The target was a heavy-metal-associated domain-containing protein from Flavobacteriaceae.

Target sequence: MRKLATLKNFKTAEGRKIISRNLPRIKDIVILDMDVENSTITFLHANKAALERVKSDLKCLGFPICDLQDQNKKSFVSKKNQLINS

Starting nanobody, numbered sequentially: QVQLVESGGGLVQAGGSLRLSCAASGFTSSLYVMGWYRQAPGKEREFVAAILTFDGSAYYADSVKGRFTISRDNAKNTVYLQMNSLKPEDTAVYYCAVGKNFGSTNPEDYKYWGQGTQVTVSS

Predicted complex (target, then binder):
């Protein structure tokens, strides 16, 4: 399942590095994109337990989720073309 | 516990083709990114291609786009790199890698690496 999350305090490249280093430790997730300008991350999760772990880990890291949306496949393709190399 | 085994490397004439395989074992997750990197003598590892195991989305380095195709076997934890129209500059050790950040070409974002398979393209 694909999610778009808006995060508090996620406004800097340092926050991107912290999330990139820590969030992938969760077993059943993949990060698809991180957008510091809009304070969002896009990710896949295999199950509800993985999603809850994403929520709790982001809160512990100082970037709690303030908005969470399901995301369709077309939005991912468009973002991928612009940001794949970062 | 996690193991990546590359195969399919060898010697081929310029203009030829090779197909590399990477078999992954020891994973307890169905969500990960498999990538291919290469390293020529005296150079840093270079990103080649990556595939998202969830839906088969793939992307490529500009130097190989249109010539190489990354794919996966839906029934296995195996990915392939079909390399066509090979050039001498494609000569390198090719590494399979696994990570969980699809938007990154940084090798530091890949935690598991294979031992590598040599590809040599003669002119």
């Amino acid at each position: 399942m694909r999610k778009l999350a808006t995060l508090k305090n996620f406004k800097t490249a340092e926050g991107r590095k912290i999330i990139s280093r820590n969030l992938p430790r969760i077993k059943d997730i993949v990060i698809l994109d991180m957008d510091v300008e809009n304070s969002t991350i896009t990710f896949l999760h295999a199950n509800k337990a993985a999603l809850e772990r994403v929520k709790s880990d982001l809160k512990c890291l100082g970037f709690p989720i303030c908005d969470l949306q399901d995301q369709n496949k077309k939005s991912f393709v468009s973002k991928k073309n612009q940001l794949i190399n970062s | 516990q996690v193991q990546l085994v590359e195969s399919g490397g060898g010697l081929v004439q310029a203009g030829g083709s090779l197909r590399l395989s990477c078999a992954a074992s020891g994973f307890t997750s169905s969500l990960y990114v498999m990538g291919w990197y290469r390293q020529a003598p005296g150079k840093e590892r270079e990103f080649v291609a990556a595939i998202l195991t969830f839906d088969g989305s793939a992307y490529y380095a500009d130097s190989v786009k249109g010539r190489f195709t990354i794919s996966r076997d839906n029934a296995k934890n195996t990915v392939y790199l079909q390399m066509n129209s090979l050039k001498p500059e494609d000569t390198a050790v090719y590494y399979c890698a696994v990570g969980k950040n699809f938007g990154s070409t940084n090798p530091e974002d890949y935690k598991y690496w294979g031992q590598g398979t040599q590809v040599t393209v003669s002119s």

All structures, and all judgments of whether binding rose, fell or held, were computed rather than measured.

S29R with S104Q was predicted to make the nanobody stick less tightly. Binder S29 in CDR1 had hydrogen-bonded to target D28, while S104 in CDR3 had no stable partner. Arginine might have paired with that aspartate, but the variant could not be placed reliably on the target.

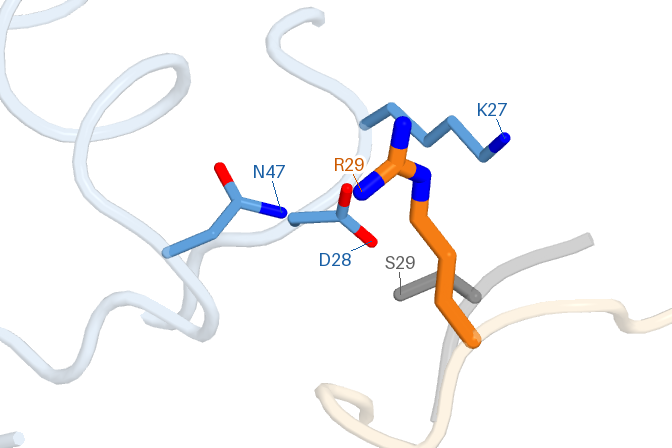
S29R overlaid on the earlier pose near target K27, D28 and N47, with the old side chain gray, the new one orange and target residues blue. Dashes in these pictures mark polar contacts in a single prediction; only those that persist from model to model count as bonds in the text.

With Y59W in CDR2 and S104H, recognition of the target was expected to deteriorate. Neither original residue had a lasting contact, so the old interface did not explain why the binding geometry became uncertain.

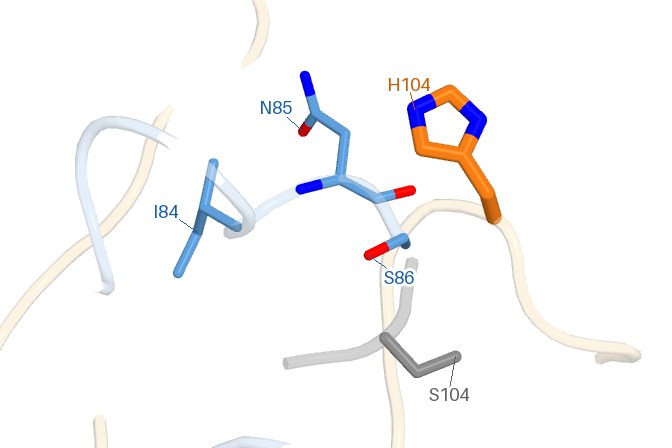
S104H overlaid on the earlier pose near target I84, N85 and S86.

Following K100R and F102Y in CDR3, the nanobody was predicted to bind more tightly, and both were kept. Both positions retained backbone-to-backbone hydrogen bonds with I31 in a target strand. R100 still rested on target P24 but lacked lysine's bonds to the I26 and K27 backbone, and Y102 kept target L32 while losing F76. Binder L31 gained target V30, and binder N101 lost target I31. These mostly lost contacts did not explain the gain.

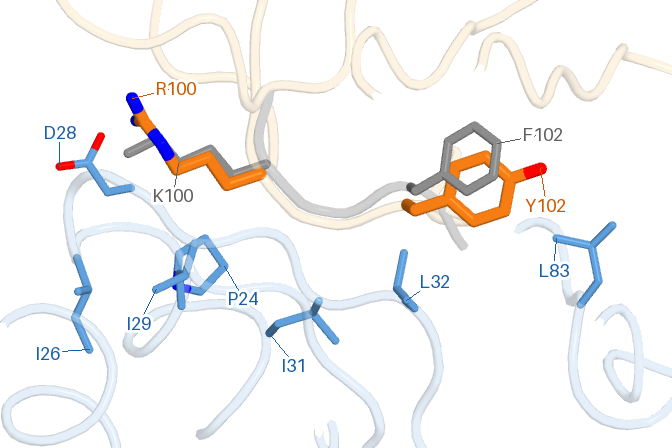
K100R and F102Y with target P24, I26, I29, I31 and L32.

The S57D, R100Y variant performed worse in the model than the best design so far. Binder position 57 in CDR2 lost a faint contact with target F76. Y100 preserved the P24 packing and the backbone bond to target I31, but the nanobody shifted, and its L31 lost target I29 and V30. That reduced hydrophobic packing may have been the cost.

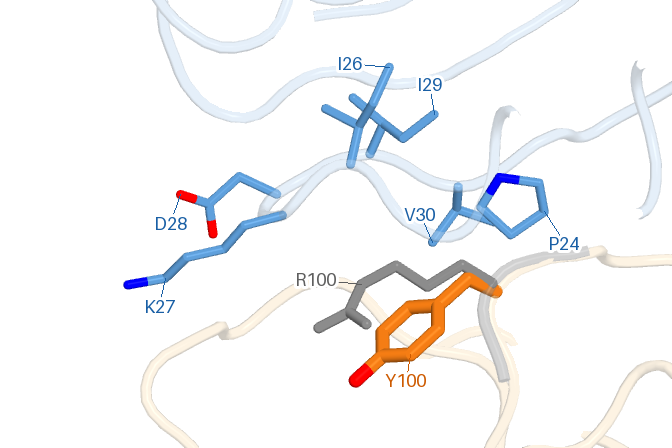
R100Y with target P24, I26, K27 and I29.

Once S29H and R100K were introduced, the nanobody became a weaker predicted binder. Binder H29 lay against target D28 without serine's hydrogen bond. K100 added bonds to the backbone of target P24, I26 and K27, plus packing on K27, yet these did not rescue the pair. A small hydroxyl may have suited position 29 better than a larger side chain.

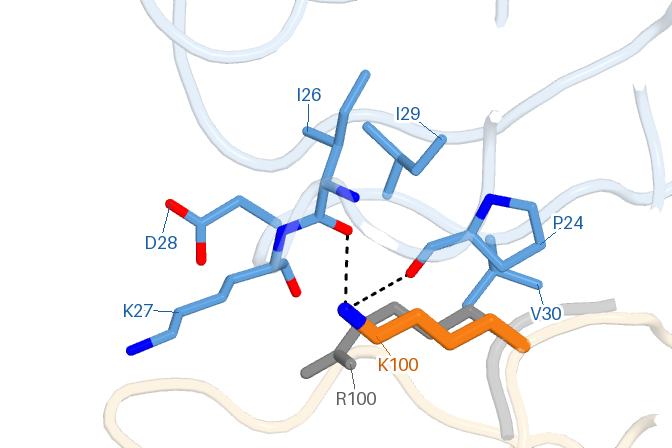
R100K with target P24, I26 and K27.

According to the structural model, T28I in CDR1 with S104V greatly decreased binding. Neither binder position had held a steady contact, and no dependable complex emerged. Every variant altering S104 had fared poorly, perhaps through CDR3 shape, though none changed it alone.

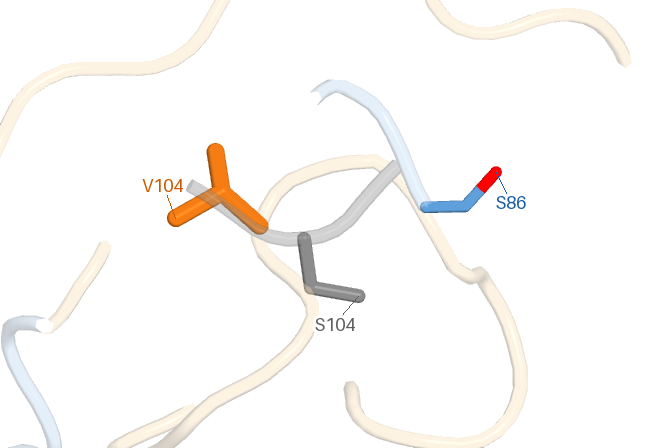
S104V overlaid on the earlier pose near target S86.

Y102R with D109G made the nanobody stick far less tightly in the prediction. Binder Y102 had packed on target L32 and bonded to the I31 backbone, whereas D109 had only grazed target S20. The new pose was unreliable. Losing an aromatic ring while making CDR3 more positive plausibly suited this lysine- and arginine-rich target poorly.

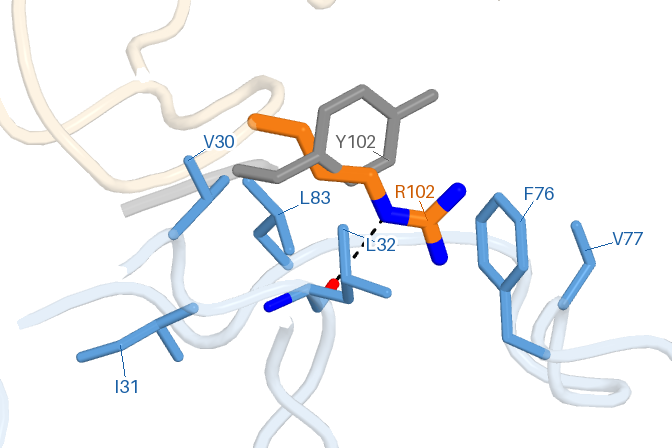
Y102R with target V30, I31, L32 and F76.

With L52R and G103Q, predicted recognition deteriorated sharply. Binder L52 in CDR2 had covered target V30 and L44, a hydrophobic patch where a charge would probably be costly. G103 had no regular contact, although its flexibility may have mattered to CDR3. The model found no convincing arrangement.

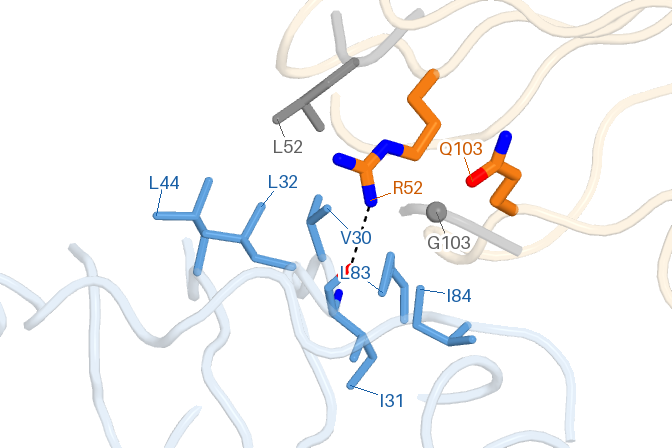
L52R and G103Q with target V30, I31, L32 and L44.

Following D55G and Y102N, the nanobody was expected to bind much less tightly. Binder D55 in CDR2 had no consistent partner, while Y102 had lain against target L32. Small, polar asparagine probably could not replace that packing, though the pose was too uncertain to tell.

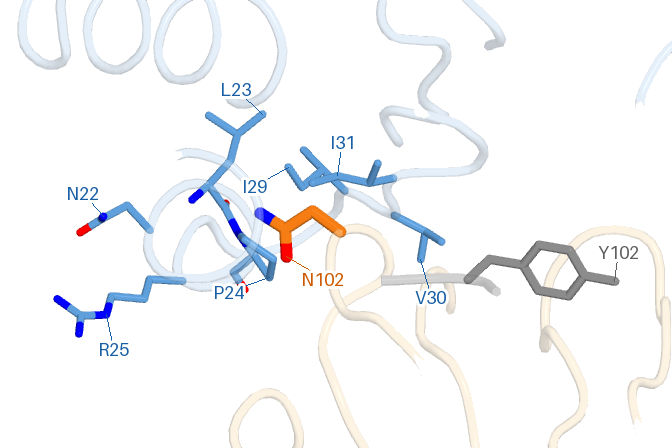
Y102N overlaid on the earlier pose near target P24, I29, V30 and I31.

The N106Y, D109S variant was predicted to perform worse than the best design so far. These CDR3 positions had offered only D109's marginal contact with target S20, and the new placement was doubtful. As with D109G, removing an acid may have reduced attraction to the basic target.

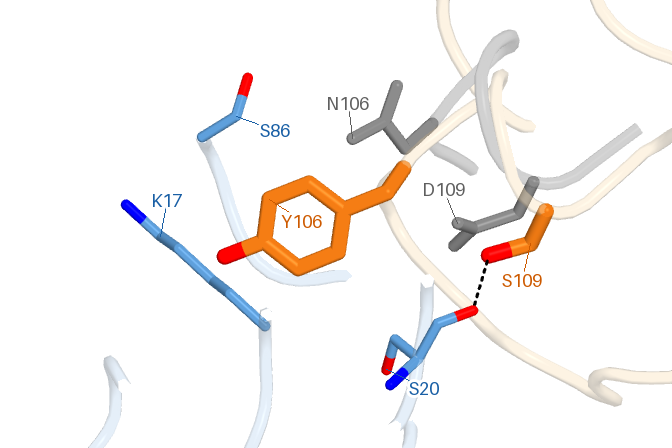
N106Y and D109S with target K17, S20 and S86.

Once L52Y and Y102V were introduced, modelled binding became far weaker, with no trustworthy pose. Tyrosine may have been too bulky for leucine's place on target V30 and L44, and valine too short to reach target L32. The two effects could not be separated.

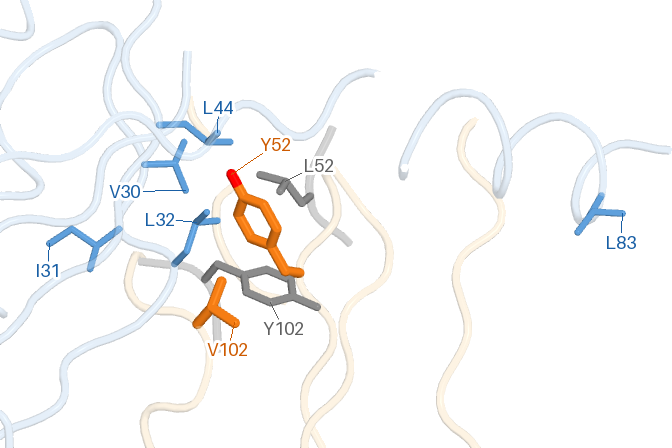
L52Y and Y102V with target V30, I31, L32 and L44.

According to the model, F54Y with K111L increased binding, and this became the best design so far. Binder Y54 in CDR2 packed on target L44 as phenylalanine had. L111 in CDR3 brushed target P24, where lysine had made no stable contact, and binder R100 gained a hydrogen bond to the P24 backbone. Trading a positive charge for a nonpolar group near that proline may have helped, but neither substitution was tested alone.

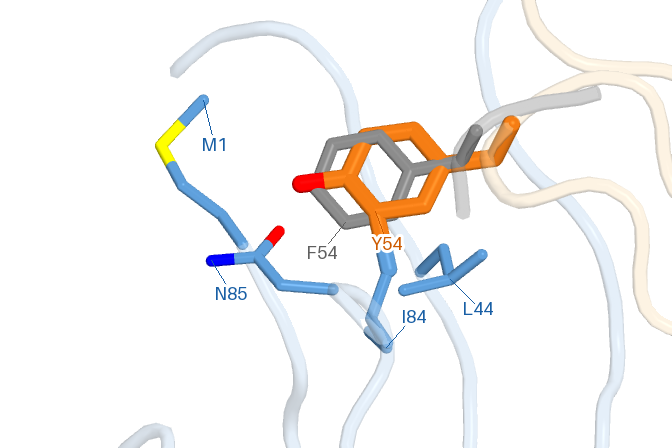
F54Y with target M1, L44, I84 and N85.

L31V with R100F was predicted to make the nanobody stick far less tightly. Binder L31 in CDR1 had nestled against target D28, I29, L44, H45 and A46, and R100 had packed on target P24, I29 and V30. Valine shortened the first side chain, and phenylalanine could not donate arginine's bond to the P24 backbone. Either might explain why no credible complex was found.

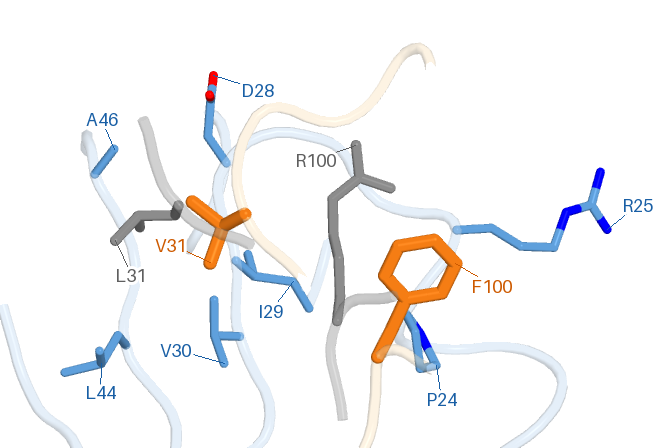
L31V and R100F with target P24, D28, I29, L44 and A46.

With L31I and V33A in CDR1, recognition was expected to deteriorate greatly. The binder's L31 had filled that same broad site, and its V33 had just reached target V30. The resulting geometry was unresolved. Isoleucine, like valine, branches next to the backbone, suggesting that leucine's shape mattered, although the shrinkage to alanine could also have contributed.

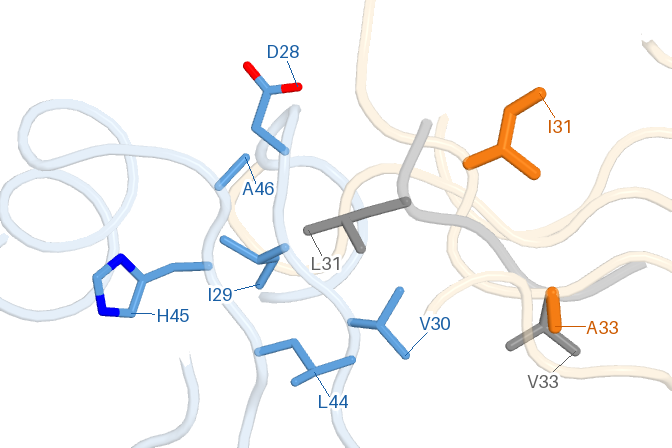
L31I and V33A overlaid on the earlier pose near target D28, V30, L44 and H45.

Following V33I and N101I, the nanobody was predicted to bind far more tightly, and both were carried forward. Binder I33 packed properly on target V30, which valine had only skimmed. I101 exchanged asparagine's hydrogen bond to target S20 for packing on S20, P24 and I31. Binder T28 also gained a hydrogen bond to target D28, and L111 settled onto P24. Fuller coverage of nonpolar surface probably outweighed the lost bond.

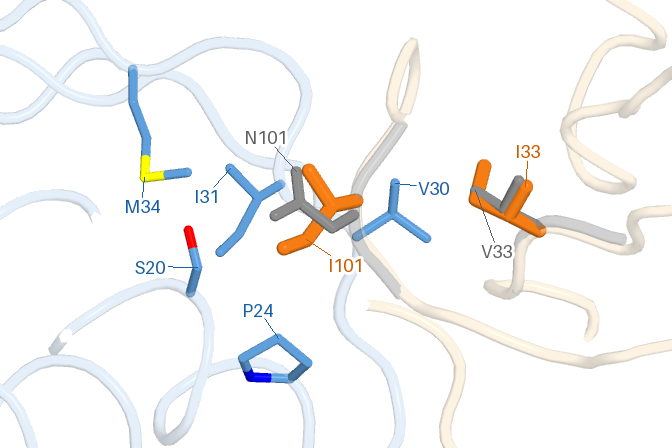
V33I and N101I with target S20, P24, V30 and I31.

The R100L, I101W variant performed far worse in the model than the best design so far. Binder R100 had hydrogen-bonded to the backbone of target P24 and I29, which a leucine side chain cannot do. Tryptophan may have overfilled isoleucine's space among target S20, P24 and I31. Without a reliable pose, both explanations remained tentative.

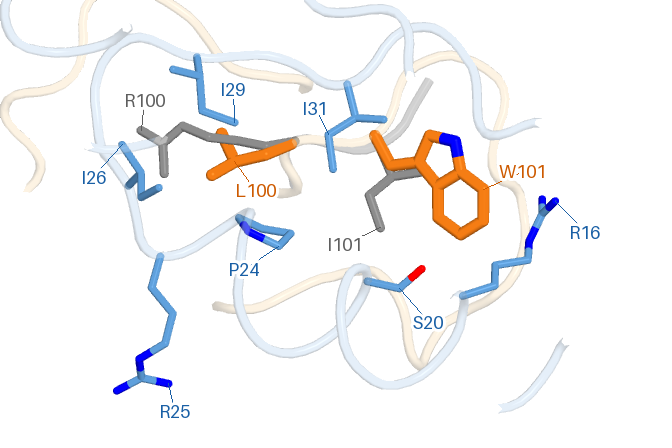
R100L and I101W with target S20, P24, I29 and I31.

Once I101V and Y102R were introduced, the nanobody became a much weaker predicted binder. Binder V101 kept target S20 but lost P24 and I31, consistent with being one carbon short. R102 retained the L32 packing and I31 backbone bond but came close to target R2, where like charges probably repelled.

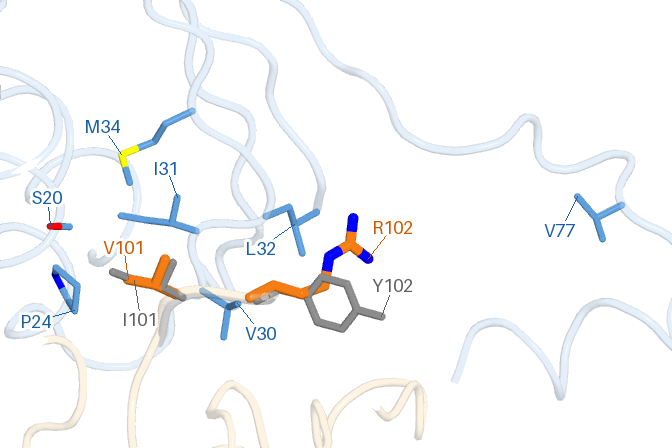
I101V and Y102R with target S20, P24, I31 and L32.

The best design overall carried V33I, F54Y, K100R, N101I, F102Y and K111L, and was predicted to bind far better than the start, with a confidently modelled interface.

Final sequence: QVQLVESGGGLVQAGGSLRLSCAASGFTSSLYIMGWYRQAPGKEREFVAAILTYDGSAYYADSVKGRFTISRDNAKNTVYLQMNSLKPEDTAVYYCAVGRIYGSTNPEDYLYWGQGTQVTVSS

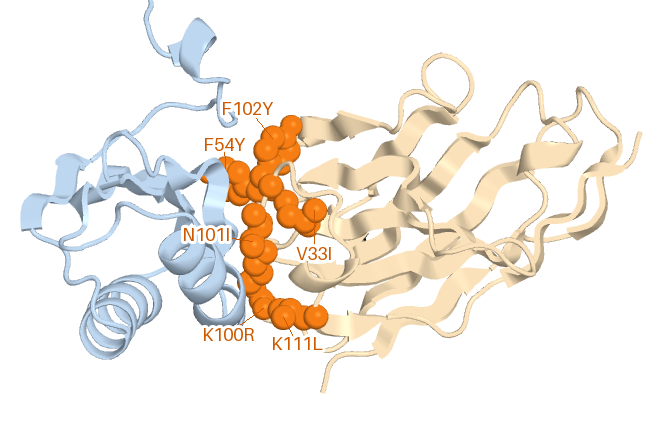
The final complex, with the target pale blue, the binder pale orange and side chains differing from the start as orange spheres.

For this target, the predictions favored closely fitted hydrophobic side chains around a backbone pairing of binder positions 100 and 102 with target I31. Binder L31 covered the site around target I29, L44 and A46, I33 and L52 met target V30, and aromatic Y54 and Y102 lay on target L44 and L32, respectively. Binder I101 fitted among target S20, P24 and I31, with L111 also on P24.

The favored polar groups were R100, donating hydrogen bonds to the target backbone, binder T28 and S29, bonding to target D28, and acidic E108 and D109, which formed salt bridges with target R21 in the final model.

The predictions argued against reshaping binder L31, putting charge or bulk at 52, replacing R100 with a hydrophobic residue, shrinking or enlarging I101, losing the ring at 102, removing the acid at 109 or altering S104. Because all substitutions came in pairs, these preferences remained inferences.